# Reading the interface of a minibinder for tRNA 2-thiouridine synthesizing protein E

The surface this binder covers is a patch of loops and helices on tRNA 2-thiouridine synthesizing protein E from Paucidesulfovibrio. It offers nonpolar side chains, exposed backbone and positive charges. All structures and binding outcomes here are computer predictions, not measurements.

Target sequence: MATVEFNGKSFEVDEDGFLQSFDGWNPDWVEYVKEQEGIAEITDDHQKVIEFLQDYYKKNGIAPMVRILSKVTGFKLKQIYELFPSGPGKGACKMAGLPKPTGCV

Starting binder, 79 residues: DNYTYFEKLLDEMDQIVFDFNIKGSITRKQAVDRLFDAFKKVKDEDDKKEFIEIVKANYDLGYIDDEIFNNFMKKVLAL

Predicted starting complex, target first:
């Protein structure tokens, strides 16, 4: 259990740096994770992925499987890794403010 | 969709992952065995690489746990 201070805001994170709850997410979290990942800037393509992940999570309570993410956004898996170097889970879902994936349910 | 042989195998992978993670209708051993059986049907070497990368991505997303992923990779590497 830890707290991240960034841009005058506090974020509750787990030991792997994911938000404890999506309710703690705001746009400054995107900037924080961008800096941690070494991403130069958040483009419209990044935002498309982030928004889809958040919308899917709000509806379903879980992240989508990777082929669903790819089909809906139009980004192939390689492109997802280009946008998010740590991948769809540790990169994209983390930035989107989803809690750490725990496997089954 | 345009429904290549490989894409049908990827649909099979998605169903296995769904059956284990969402429905809870199969065991970890069944998930591993079925994933490996689907992988063995892949004919093209570039498609084999893509199949594995998709398994890794679903593992990263939490749809596949450590035990399933490690046992699947062990079987693949033993080929």
């Amino acid at each position: 259990m830890a707290t991240v201070e960034f841009n005058g805001k506090s974020f509750e994170v787990d030991e792997d740096g994911f938000l404890q709850s999506f309710d703690g997410w705001n746009p400054d979290w995107v900037e924080y994770v961008k800096e941690q990942e070494g991403i130069a800037e958040i483009t419209d393509d990044h935002q498309k992925v982030i928004e889809f992940l958040q919308d899917y999570y709000k509806k379903n309570g879980i992240a989508p499987m990777v082929r669903i993410l790819s089909k809906v956004t139009g980004f192939k898996l390689k492109q997802i890794y280009e946008l998010f170097p740590s991948g769809p889970g540790k990169g994209a879902c983390k930035m989107a403010g989803l809690p750490k994936p725990t496997g089954c349910v | 969709d345009n429904y290549t042989y490989f894409e049908k195998l990827l649909d099979e992978m998605d169903q296995i992952v769904f059956d284990f993670n969402i429905k809870g209708s199969i065991t970890r051993k069944q998930a591993v065995d079925r994933l490996f059986d689907a992988f063995k049907k892949v004919k093209d070497e570039d498609d084999k690489k893509e199949f594995i990368e998709i398994v890794k991505a679903n593992y990263d997303l939490g749809y596949i746990d450590d035990e399933i992923f490690n046992n699947f990779m062990k079987k693949v590497l033993a080929l």

Each variant adds mutations to the template, the best binder so far.

## Variant 1

Problem: Can the D60->V, L61->F variant out-bind the template?

Solution: No, it is predicted to fall far short. In the template's helix 3, D60 forms a salt bridge with target K90 and hydrogen bonds to the backbone of G89 and K90, while L61 rests against target M65, V66 and P88. Valine cannot make those polar bonds, and phenylalanine may crowd its site. No reliable binding pose emerges.

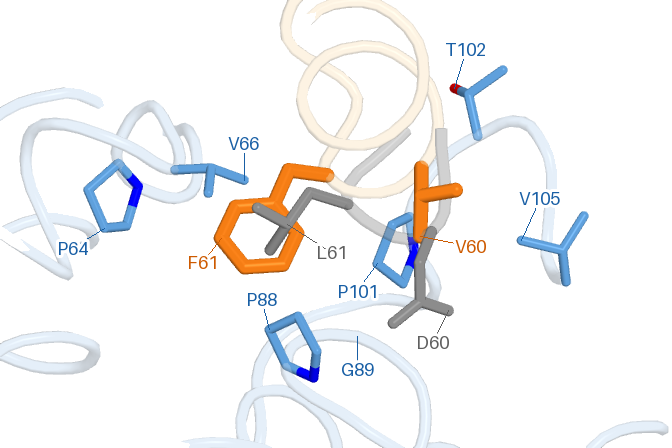
L61->F and D60->V near target V66, P88 and G89, with old side chains gray, new ones orange and target residues blue. Each close-up shows one of several predicted models, with close polar atoms joined by dashes; the description keeps to bonds found in a majority of the models.

## Variant 2

Problem: What's the predicted effect of F18->D and K56->A on binding?

Solution: Positive. F18 in helix 1 only grazes target M65, and D18 makes no lasting contact. Position 56 in helix 3 makes none before or after, so contacts don't explain the gain. This variant becomes the template.

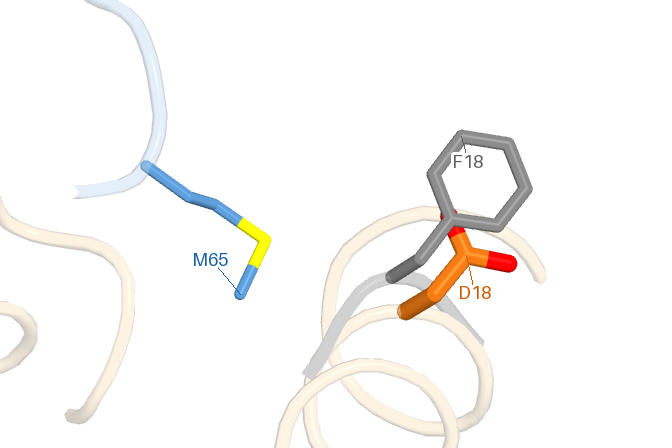
F18->D beside target M65.

## Variant 3

Problem: How do L10->E and D60->K affect the thermodynamic favourability of binding?

Solution: It goes down sharply in the prediction. L10 in helix 1 normally lies against target R67 and hydrogen bonds to it through its own backbone. Lysine at 60 replaces the partner of target K90 with a like charge, which may help explain why no dependable pose remains.

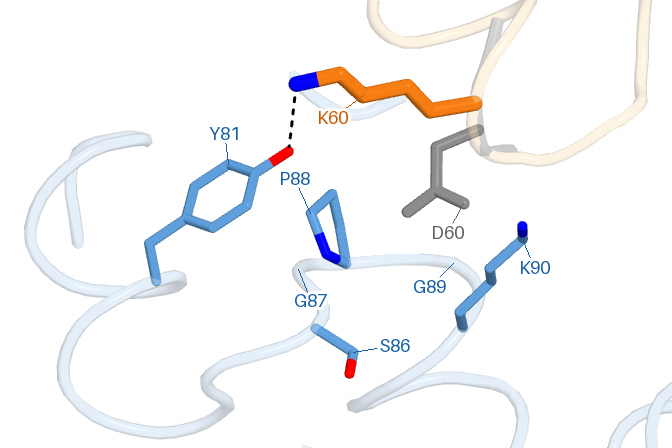
D60->K near target G89 and K90.

## Variant 4

Problem: What happens to binding if we go with V17->F and G62->I?

Solution: Predicted binding gets weaker. Position 17 in helix 1 still touches target M65. The binder's loop residue 62, which skimmed target P101 to C104, now also meets M65, and binder Y63 loses its hydrogen bond to target A63. The added bulk may displace the loop.

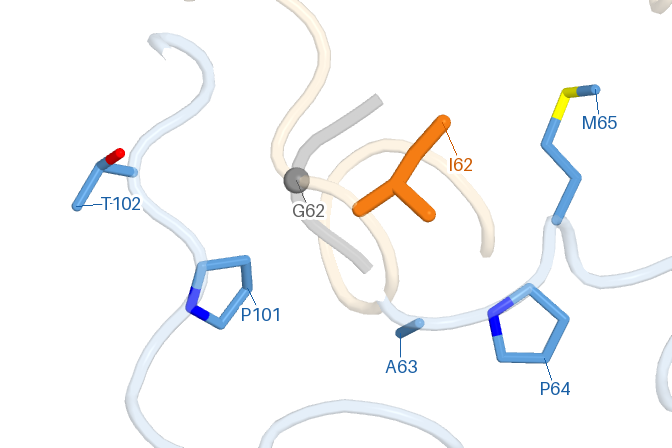
G62->I near target M65, P101 and T102.

## Variant 5

Problem: Can D11->E with V17->K out-bind the template?

Solution: No, it is expected to bind far more weakly. E11 in helix 1 touches target R67 without D11's salt bridge, and binder L10 loses its hydrogen bond there. K17 still meets target M65, but brings charge to a nonpolar contact. Keeping an acid at 11 apparently does not guarantee the pairing.

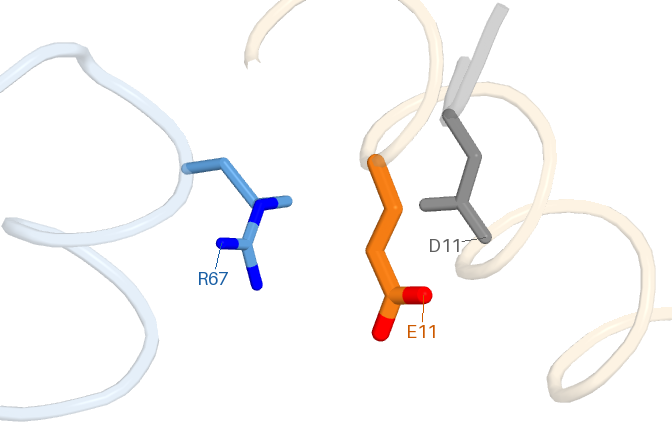
D11->E beside target R67.

## Variant 6

Problem: What's the modelled effect of L10->A and Y63->F?

Solution: Neutral. A10 keeps both interactions with target R67, including the backbone hydrogen bond, which needs no long side chain. In the binder's loop, F63 gives up the hydrogen bond to target A63 and the contact with I62, but still covers A63, P64 and M65. The template stays.

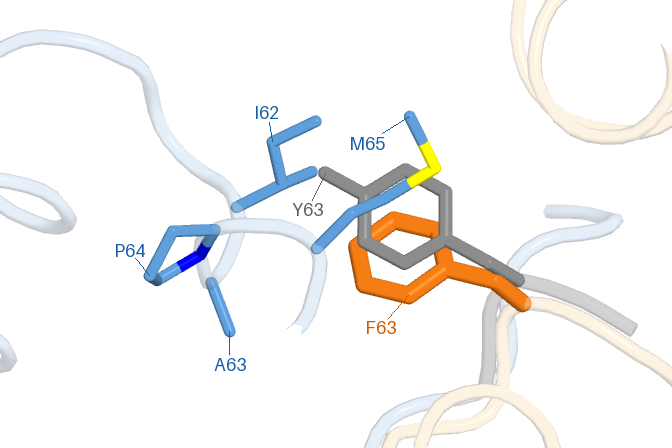
Y63->F against target I62 to M65.

## Variant 7

Problem: How is the favourability of binding affected by I54->V and L61->H?

Solution: It is predicted to drop steeply. Valine shortens the helix 3 side chain that leans on target R67, and histidine puts a polar ring into leucine's nonpolar site. Either could contribute to the lack of a credible pose.

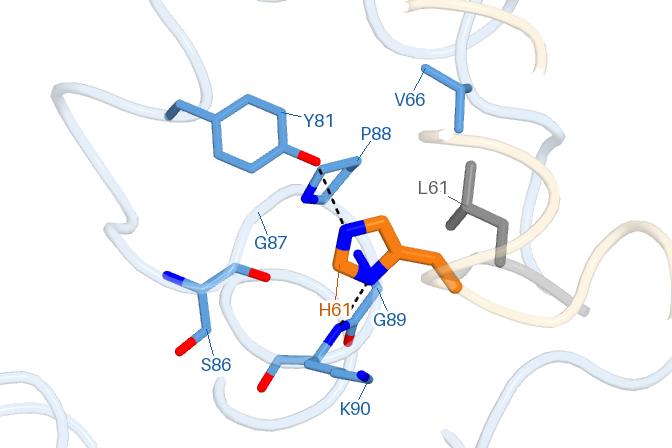
L61->H near target V66 and P88.

## Variant 8

Problem: What happens if we go with L10->T and L61->I?

Solution: Modelled binding gets much weaker. T10 and binder I54 both lose hold of target R67. I61 keeps target V66 and P88 but trades M65 for A63 and C93. Both new residues branch next to the backbone, which may suit these helices poorly.

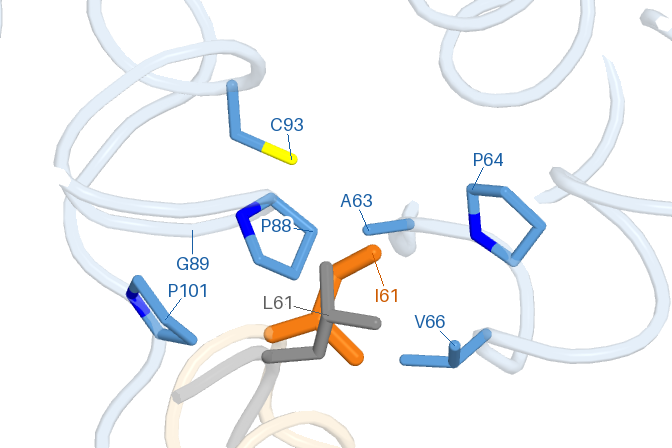
L61->I among target A63, V66, P88 and C93.

## Variant 9

Problem: Can the A57->K, L61->K variant out-bind the template?

Solution: No, it is predicted to trail badly, with no trustworthy pose. A57 in helix 3 fits against target V66 and L77, close to binder L61. Two long, charged side chains are probably hard to bury on this greasy surface.

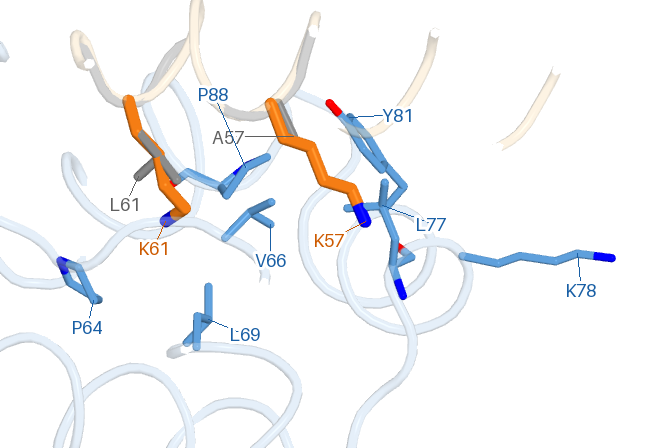
L61->K and A57->K, laid onto the template's pose, near target V66, L77 and P88.

## Variant 10

Problem: What's the expected effect of D11->K and D14->P, in brief?

Solution: Strongly negative. Both helix 1 aspartates form salt bridges with target R67 in the template. Now K11 sets a positive charge beside it, P14 touches only target M65, and binder L10 and I54 let go of R67. Proline may also distort the helix.

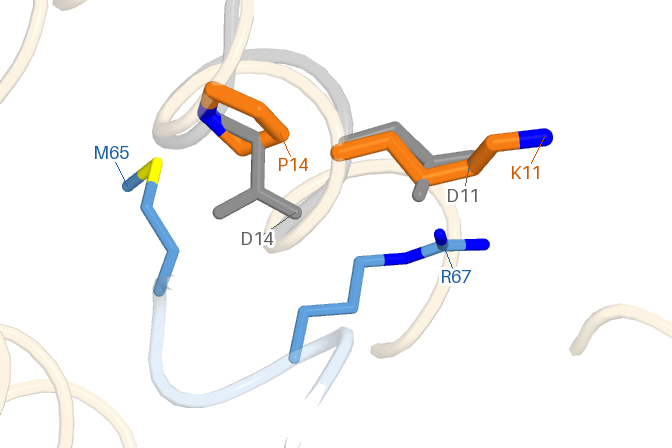
D14->P and D11->K beside target M65 and R67.

## Variant 11

Problem: How do D14->H and A57->N affect the favourability of binding?

Solution: It falls a long way in the prediction, and the pose becomes uncertain. Histidine removes a negative partner of target R67, while asparagine brings a larger, polar group to target V66 and L77. Both are plausible costs.

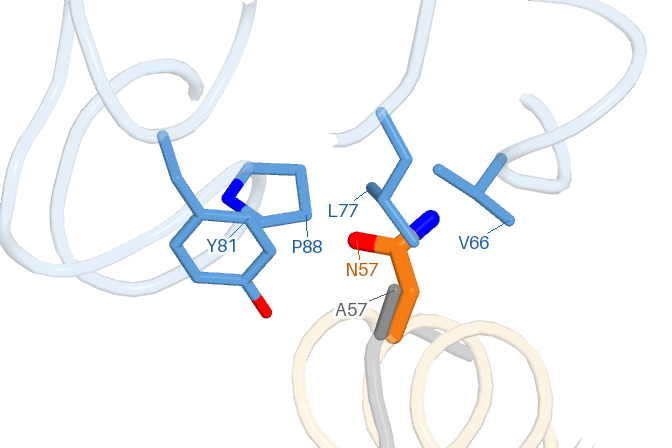
A57->N, laid onto the template's pose, near target V66 and L77.

## Variant 12

Problem: What happens to binding with D11->L and D14->N?

Solution: It is predicted to weaken greatly, leaving no convincing pose. Neither new residue can form a salt bridge with target R67. Asparagine keeps roughly the shape of aspartate, so the result suggests that charge matters here.

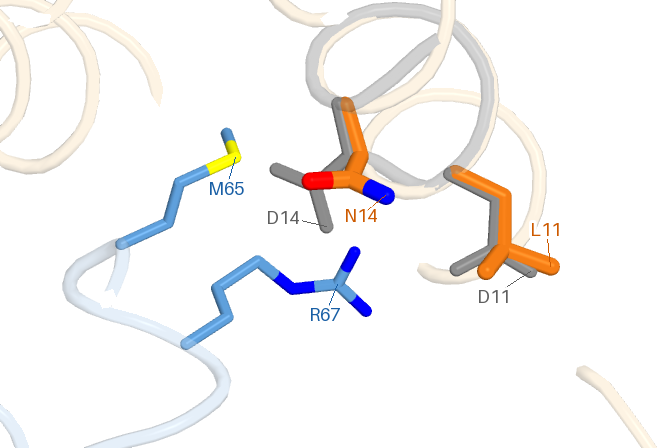
D14->N and D11->L, laid onto the template's pose, beside target M65 and R67.

## Variant 13

Problem: Can A57->R with Y63->I out-bind the template?

Solution: No, it falls far short in the model. R57 leaves target V66 and L77 to hydrogen bond with Y81, and binder D60 loses its grip on target G89. I63 still covers target I62 to M65, without tyrosine's hydrogen bond. Arginine's bulk may push helix 3 out of place.

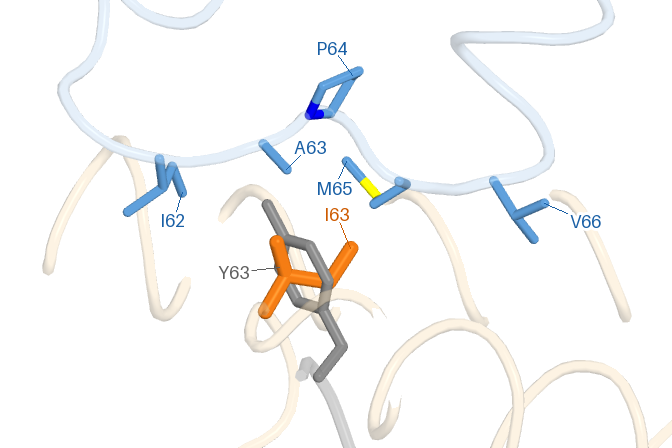
Y63->I along target I62 to V66.

## Variant 14

Problem: In brief, what's the predicted effect of F20->Y and N58->L?

Solution: Strongly negative. F20 in helix 1 only brushes target C104, and Y20 has no stable contact. L58 in helix 3 touches target M65 and V66 but lacks asparagine's hydrogen bond to the V66 backbone. Leaving that backbone group unpaired is a likely cost.

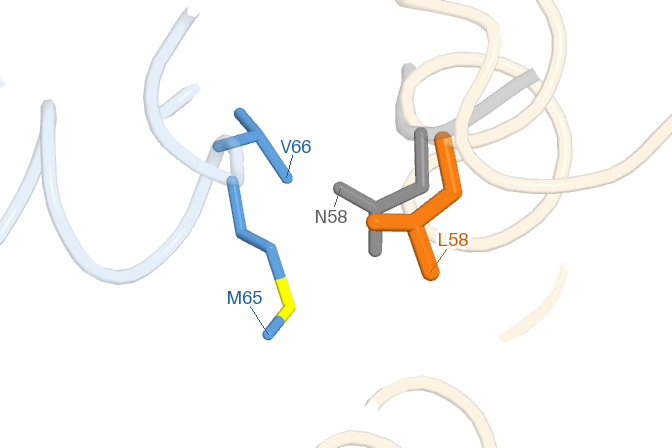
N58->L beside target M65 and V66.

## Variant 15

Problem: How is the favourability of binding affected by L10->E and G62->M?

Solution: It is computed to go down markedly. E10 touches target R67 but gains no salt bridge and loses the backbone hydrogen bond, while binder I54 slips off R67. M62 reaches target K100 and P101, yet any benefit over glycine's light touch seems outweighed.

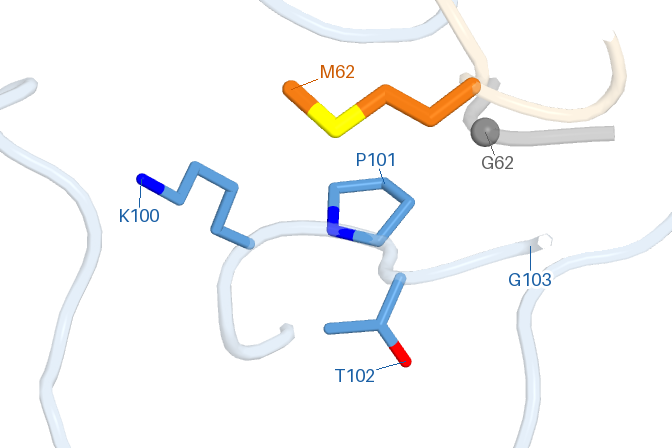
G62->M near target K100 and P101.

## Variant 16

Problem: What happens to binding if we go with N21->K and Y63->F?

Solution: It is predicted to improve. N21 in helix 1 rests on target C104, whereas K21 only skims T102, C104 and V105. F63 covers target I62 to M65 without the hydrogen bond to A63. Neither mutation is tested alone, and the contacts offer no clear explanation. This variant becomes the template.

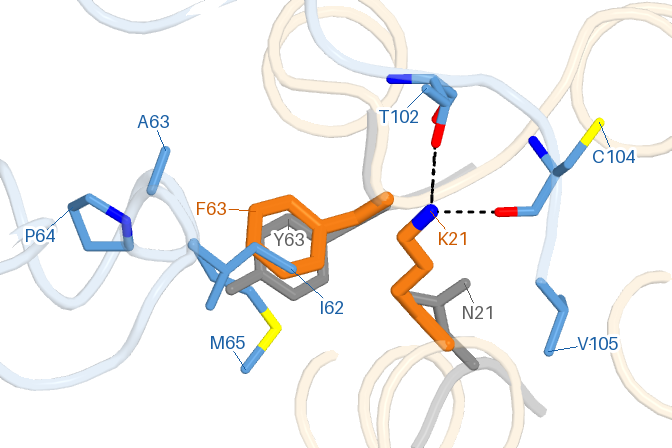
Y63->F and N21->K near target I62 to M65, T102, C104 and V105.

## Variant 17

Problem: Can the L61->W, F63->Y variant out-bind the template?

Solution: No, its predicted binding is far weaker. W61 reaches further, to target L53, L69 and C93, and Y63 regains its hydrogen bond to target A63. However, binder N58 loses target V66, and binder D60 loses its salt bridge with K90. Earlier templates accommodate Y63, so tryptophan's size is the likelier cause.

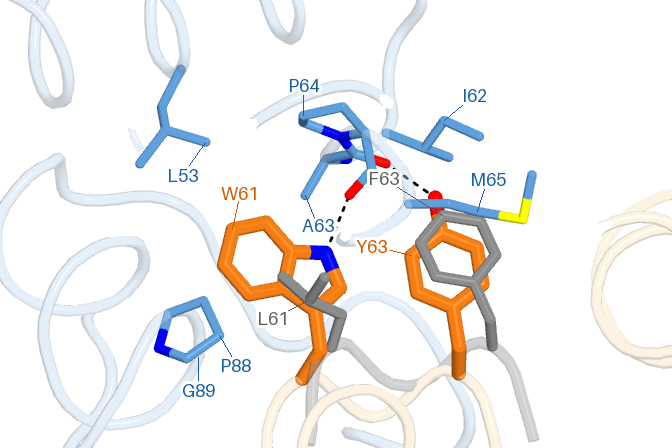
L61->W and F63->Y near target L53, A63, P64 and P88.

## Variant 18

Problem: What's the expected effect of R34->K and L77->K?

Solution: Neutral. These binder positions, in helices 2 and 4, make no persistent target contact before or after, which probably explains the tolerance. The template stays.

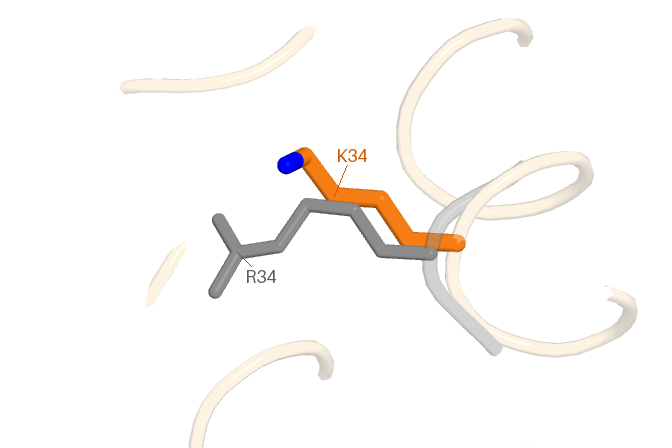
R34->K, with no target residue close enough to draw.

## Variant 19

Problem: How do E53->D and Y59->F affect the favourability of binding?

Solution: It is essentially unaffected in the prediction. Both are conservative mutations in helix 3. Either acid at 53 only grazes target L77, and neither ring at 59 holds a contact. The template stays.

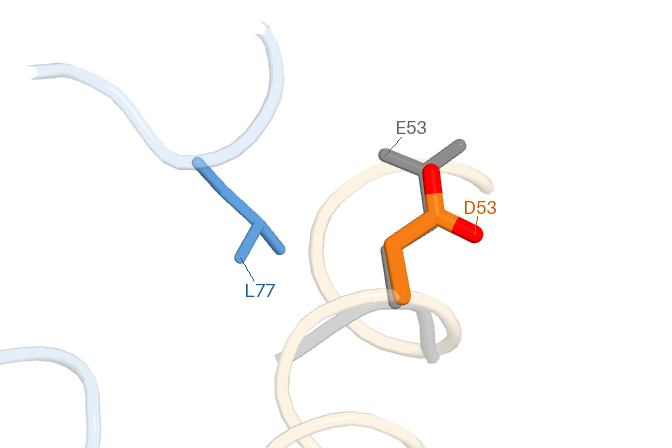
E53->D near target L77.

## What the target wants

The best design is variant 16, which carries F18->D, K56->A, N21->K and Y63->F. It is predicted to bind far better than the start, with a confidently modelled interface.

Final binder: DNYTYFEKLLDEMDQIVDDFKIKGSITRKQAVDRLFDAFKKVKDEDDKKEFIEIVAANYDLGFIDDEIFNNFMKKVLAL

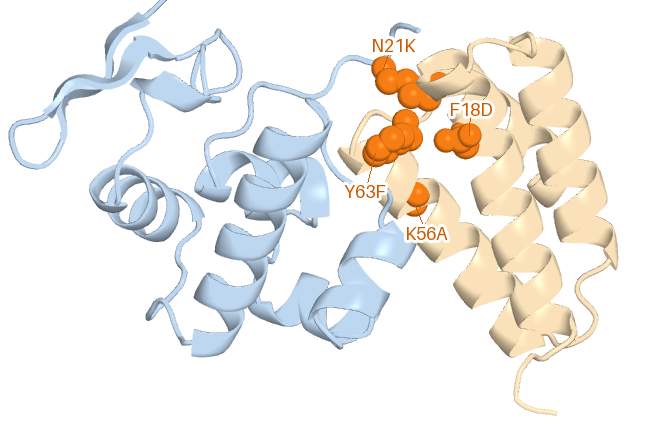
The final complex, with the target pale blue, the binder pale orange and side chains that differ from the start as orange spheres.

Because mutations come in pairs, preferences at single positions are inferences. Around target R67, the predictions favor aspartates at binder 11 and 14, isoleucine at 54, and leucine or alanine at 10. On the nonpolar patch of target M65, V66, L77 and P88, they favor valine at 17, a small alanine at 57 and leucine at 61. Binder N58 and D60 supply hydrogen bonds to the target's backbone, and D60 also pairs with target K90. In the binder's loop, the predictions favor glycine at 62 and an aromatic ring at 63 over target I62 to M65.

They disfavor removing the acids that face target R67 and K90, adding bulk or charge at binder 57, and replacing L61, even with a residue that touches more of the target.